# Design review: a minibinder against E. coli YgaC

The target was the uncharacterized protein YgaC from Escherichia coli O6:H1.

Target sequence: MYLRPDEVARVLEKVGFTVDVVTQKAYGYRRGENYVYVNREARMGRTALVIHPTLKERSSTLAEPASDIKTCDHYQQFPLYLAGERHEHYGIPHGFSSRVALERYLNGLFGEAS

Starting binder: MMTELEELRAELRTQQRITEAAKRNPARSPYKSPREKRRFMREMRRDIRALKREIAEEAAAEAAQ

Here is the predicted structure of the unmutated complex.
Amino acid sequence: MYLRPDEVARVLEKVGFTVDVVTQKAYGYRRGENYVYVNREARMGRTALVIHPTLKERSSTLAEPASDIKTCDHYQQFPLYLAGERHEHYGIPHGFSSRVALERYLNGLFGEAS
Amino acid sequence: MMTELEELRAELRTQQRITEAAKRNPARSPYKSPREKRRFMREMRRDIRALKREIAEEAAAEAAQ
């Protein structure tokens, strides 16, 4: 069972991210220069965290992504996926089954807040 | 380790911050109309009320143990 979107948001706050924007499809969270999205469409949580595409390779050493990409027109801090027909923004989706696993991942990817 | 009540209160604080962020009207609003924003805000406030009820129930249960 995956952490639901609002549980992911809570862990992001614990590690120092602050909510930036809120829409029906996404919460945008920021910590310094780092930005992530919470995918509110991930009702069961498998794709609840979406990270910036430039982090894909580093992220893959820490956790396997749920799929190659997740597109959404609401991920406006992220680049456009120009290979697709819709030209939506995109990131790399992840799901986590525990708050500890997610916290460890976030600390590994972004460093610990100080 | 957090108790159930402490976890519920932390969840409420997160939901309140999300709701406050949703109230702010950024230049790039995702809503098609003011009616859509009002509906979204009503749903968020409803979720906060439900969570407050859960907290009250859990607090009463802990006081009874």
């Amino acid at each position: 069972m995956y952490l639901r979107p609002d549980e992911v948001a809570r862990v992001l706050e614990k590690v120092g991210f602050t909510v930036d924007v809120v829409t029906q499809k996404a919460y945008g969270y920021r910590r310094g220069e780092n930005y992530v999205y919470v995918n509110r469409e991930a009702r069961m949580g498998r794709t609840a965290l979406v990270i910036h595409p430039t982090l894909k390779e580093r992220s893959s050493t820490l956790a396997e992504p749920a799929s190659d990409i997740k597109t959404c027109d609401h991920y406006q801090q992220f680049p456009l996926y120009l290979a697709g027909e819709r030209h939506e923004h995109y990131g790399i989706p992840h799901g986590f089954s525990s708050r500890v696993a997610l916290e460890r991942y976030l600390n590994g990817l972004f460093g610990e807040a100080s | 380790m957090m108790t159930e009540l402490e976890e519920l209160r932390a969840e409420l604080r997160t939901q309140q911050r999300i709701t406050e962020a949703a109230k702010r009207n950024p230049a790039r609003s995702p809503y098609k109309s003011p009616r859509e924003k009002r509906r979204f805000m009503r749903e968020m406030r409803r979720d906060i009320r439900a969570l407050k009820r859960e907290i009250a129930e859990e607090a009463a249960a802990e006081a009874a143990q």

All structures and binding outcomes here were computed predictions, not measurements.

## E7R, T14V and E54R

In the starting binder, E7 formed a salt bridge with target R99, T14 touched target R10 and E13, and E54 had no regular partner. The prediction for E7R, T14V and E54R together: probably a worse binder. The mutant could not be placed reliably, though reversing the charge facing target R99 may have hurt.

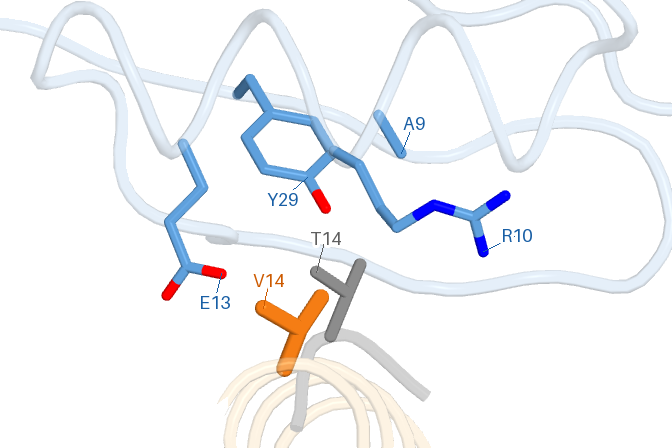
T14V near target A9, R10, E13 and Y29, with the old side chain gray, the new one orange and target residues blue. Dashes in these pictures mark polar contacts in a single prediction; some don't hold up in repeat predictions, and the text doesn't count them.

## Q15R, A21Q and R28S

Binder Q15 hydrogen-bonded to target D6, A21 rested on target V19, and R28 made no lasting contact. Predicted affinity following Q15R, A21Q and R28S turned out far lower, so the start remained the working design. No dependable pose emerged to explain why.

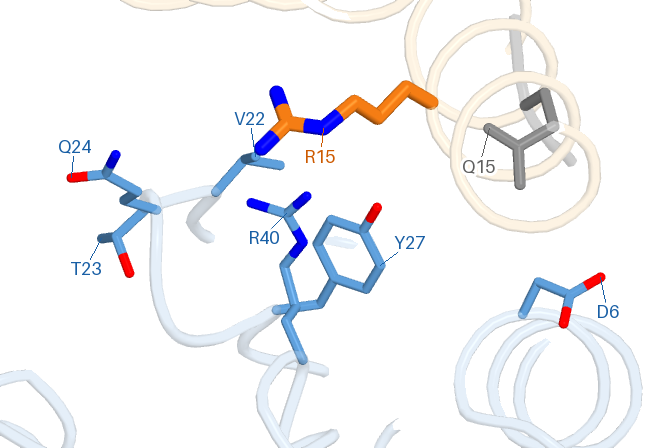
Q15R with target D6, V22, Y27 and R40.

## M2E and I18W

Binder M2 grazed target R10, while I18 lay against target V22 and Y27. The model suggested that M2E with I18W left affinity higher than before, and this became the working design.

Binder E2 had no stable contact. W18 kept isoleucine's partners, added target D6, A9 and V19, and hydrogen-bonded to target Y29. Its broad ring and NH donor probably drove the gain, although neither replacement was tested alone.

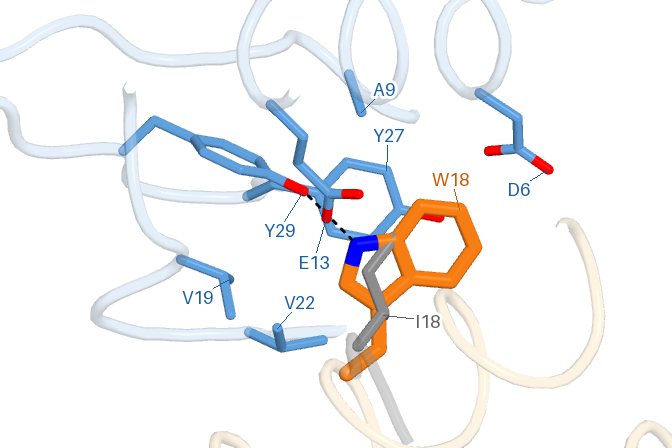
I18W with target D6, A9, V19, V22, Y27 and Y29.

## E11H and Y31L

Binder E11 only brushed target R10, and loop residue Y31 leaned on target T23 and Q24. E11H with Y31L was modelled as a probably better binder, and both were kept.

H11 packed against and hydrogen-bonded to target D6, L31 skimmed target V22 and Q24, and binder R28 gained a salt bridge to target D20. Exchanging an acid for a hydrogen-bond donor near D6 plausibly helped.

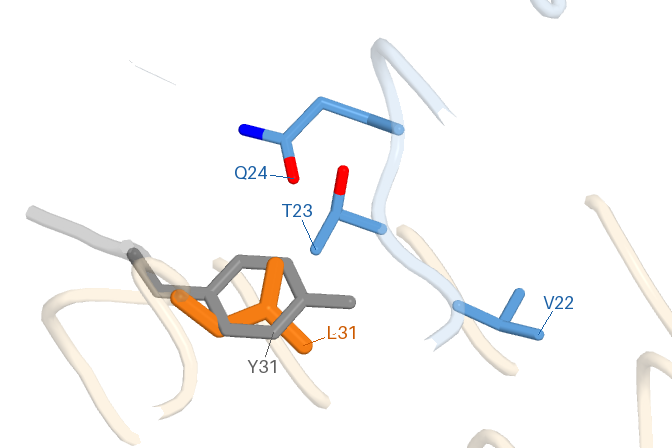
Y31L with target V22, T23 and Q24.

## H11E, W18I and A22V

Binder H11 engaged target D6, W18 now covered target P5, D6, A9, V22 and Y27 while bonding to Y29, and binder A22 touched target V22. Computed affinity following H11E, W18I and A22V turned out far lower. No trustworthy pose resulted, but the missing ring and an acid near target D6 were reasonable suspects.

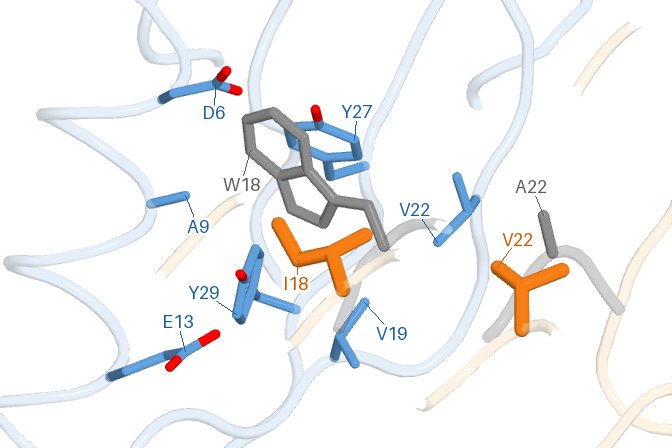
W18I and A22V with target V19, V22, Y27 and Y29.

## E7F, A22M and R28L

Binder E7 paired with target R10 and R99, A22 met target V22, and R28 paired with target D20 despite lying near target R30. The model suggested that E7F, A22M and R28L left affinity much lower. The placement was uncertain; losing salt bridges at both charged positions was a possible cause.

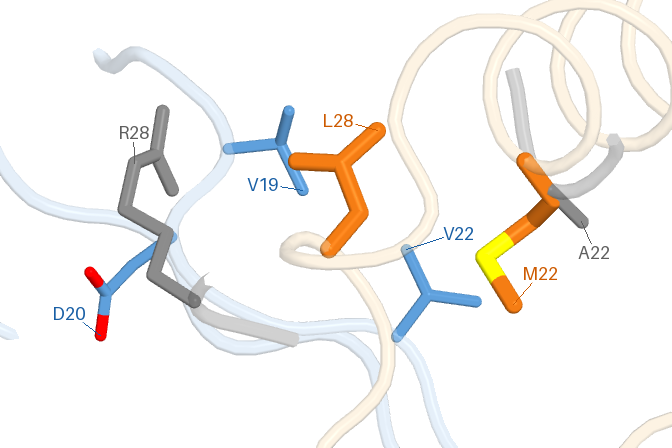
R28L and A22M with target V19, D20 and V22, the old binder overlaid on the new pose.

## H11E and W18F

Binder H11 and W18 supplied hydrogen bonds to target D6 and Y29, respectively. The prediction for H11E with W18F: probably a far worse binder.

E11 put a negative charge beside target D6. F18 touched target V19, V22 and Y27 but lost P5, D6, A9 and the Y29 bond. Repulsion and a smaller ring with no donor could both have contributed.

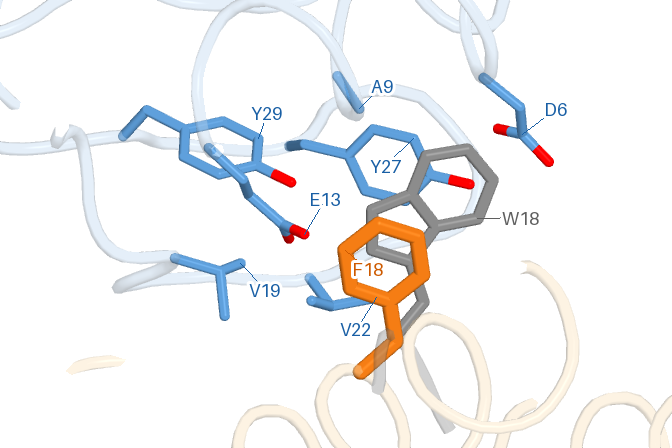
W18F with target D6, V19, V22, Y27 and Y29.

## A10M and W18L

Binder A10 sat against target R10, and W18 reached from the target's P5–A9 helical stretch to its strands. Modelled affinity following A10M and W18L turned out much lower.

M10 met target K14 instead, and L18 touched only target strand residues V19, V22, Y27 and Y29. Binder R28 also lost its bridge to target D20. Leucine seemed too small to span both surfaces.

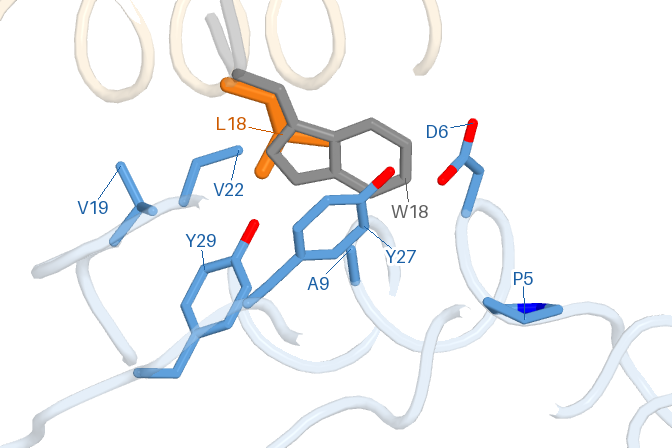
W18L with target P5, D6, A9, V22, Y27 and Y29.

## T14N and W18L

Binder T14 by now rested on target D6, which W18 also touched. The model suggested that T14N with W18L left affinity far below the working design's.

N14 lay against target R10 and E13, while L18 reached only target V19, Y27 and Y29. A similar drop with a different companion replacement pointed toward the loss of tryptophan.

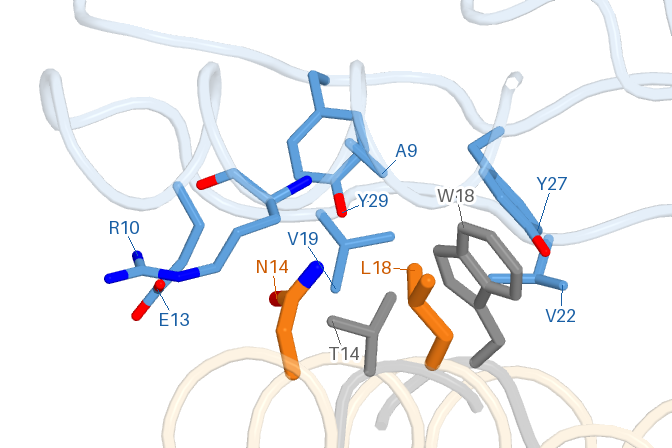
W18L and T14N with target R10, E13, V19, Y27 and Y29.

## M1S, T14V and A22F

Binder M1 had no consistent partner, T14 touched target D6, and A22 touched target V22. M1S, T14V and A22F were predicted to make a slightly better binder, which became the working design.

S1 stayed free, V14 contacted target D6 and R10, and binder F22 lay on target V22. Extra nonpolar packing may have helped, but no single replacement could be credited.

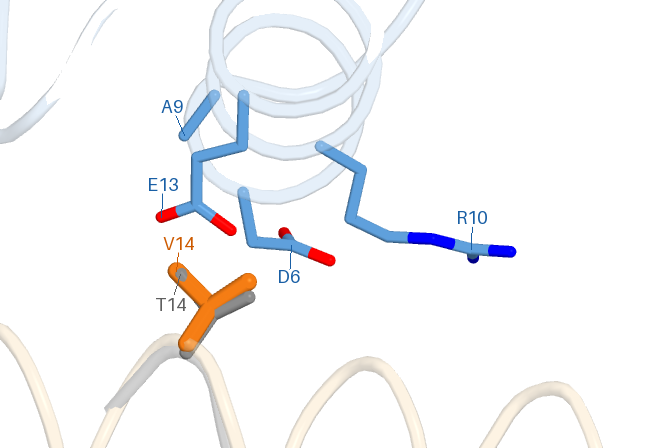
T14V with target D6, A9, R10 and E13.

## H11R and A63P

Binder H11 hydrogen-bonded to target D6, whereas A63 made no regular contact. Predicted affinity following H11R and A63P turned out essentially unchanged, and neither was kept.

P63 remained unengaged. R11 formed a salt bridge with target D6 but also pressed against positively charged target R4, so attraction and repulsion may have cancelled.

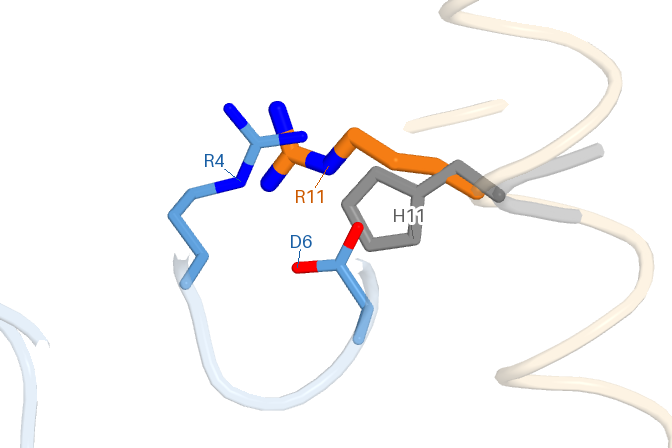
H11R with target R4 and D6.

## H11E, W18K and P30M

Binder H11 and W18 still bonded to target D6 and Y29, and loop residue P30 rested on target H74. The model suggested that H11E, W18K and P30M left affinity far lower than before.

E11 touched target R10, and M30 touched target H74 and Q76. K18 paired with target D6, contacted V22 and hydrogen-bonded to Y27, while binder E7 lost target R99. Lysine's polar contacts apparently could not offset the combined losses.

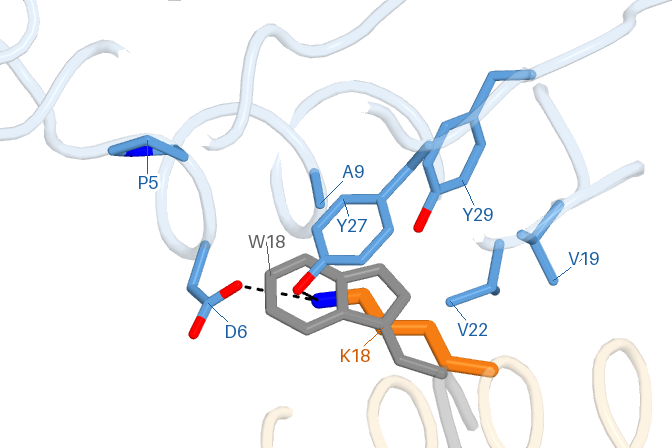
W18K with target D6, V22, Y27 and Y29.

## F40Q and E43L

On the binder's second helix, F40 packed against target V22, T23, Q24 and R40, and E43 formed a salt bridge with that arginine. The prediction for F40Q with E43L: probably a much worse binder.

Binder Q40 scarcely reached target Q24 and R40, and L43 held no contact. Lost aromatic packing, the lost charge pair or both were likely responsible.

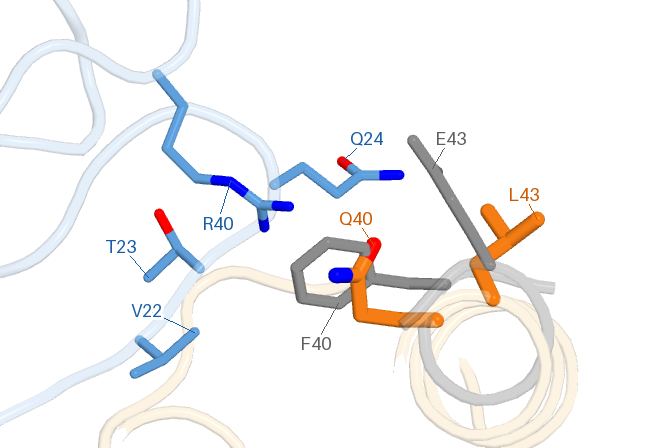
F40Q and E43L with target V22, T23, Q24 and R40.

## P30G

In the working design, P30 still leaned on target H74. Computed affinity following P30G turned out higher, and the replacement was kept.

G30 hardly met target H74, but neighbouring binder S29 gained a backbone-to-backbone hydrogen bond with target Q24. Glycine probably allowed a loop shape that rigid proline had disfavored.

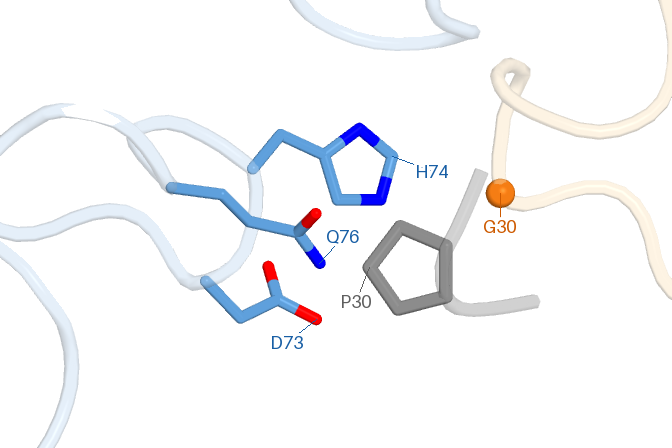
P30G with target D73, H74 and Q76.

## A27D

Binder loop residue A27 had no persistent target contact. The model suggested that A27D left affinity about where it was, and the working design stood. D27 found no partner either, which likely explained the indifference.

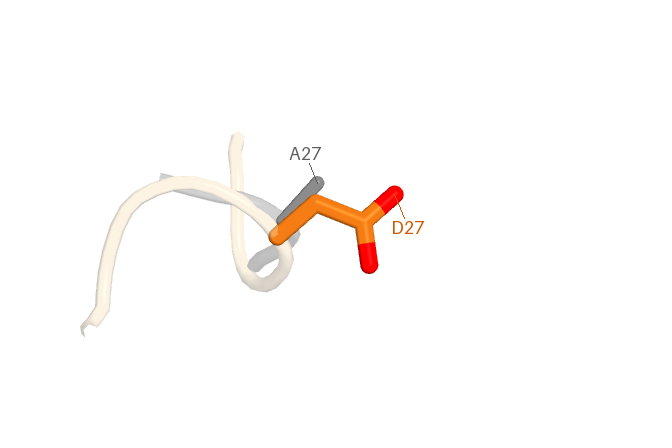
A27D, with no target residue near enough to draw.

## What the predictions favored

The best design was the P30G mutant, which also carried M1S, M2E, E11H, T14V, I18W, A22F and Y31L. It was predicted to bind far better than the start, with a confidently modelled interface.

Final binder: SETELEELRAHLRVQQRWTEAFKRNPARSGLKSPREKRRFMREMRRDIRALKREIAEEAAAEAAQ

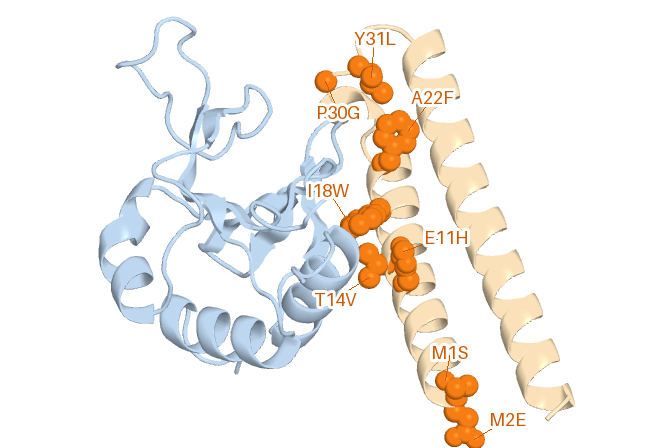
The final complex, with the target pale blue, the binder pale orange and side chains that differ from the start as orange spheres.

The predictions most consistently favored tryptophan at binder position 18, packed against target P5, D6, A9 and Y27 and hydrogen-bonded to Y29. Every mutant exchanging it for isoleucine, phenylalanine, leucine or lysine fared far worse, although each carried other replacements too.

Nearby, they favored histidine or arginine at binder position 11, facing target D6, and more tentatively valine at 14 and phenylalanine at 22. In the loop they preferred glycine at 30, the only gain traced to a single replacement. Binder F40 supplied aromatic packing on target V22, Q24 and R40. Complementary charges completed the interface: binder E7 with target R10 and R99, binder R17 with target E13, and binder R28 with target D20.

On the evidence of combined replacements, the predictions argued against giving up binder W18, placing an acid near target D6, stripping the charge pairs at binder positions 7 and 28, or removing binder F40 and E43 together.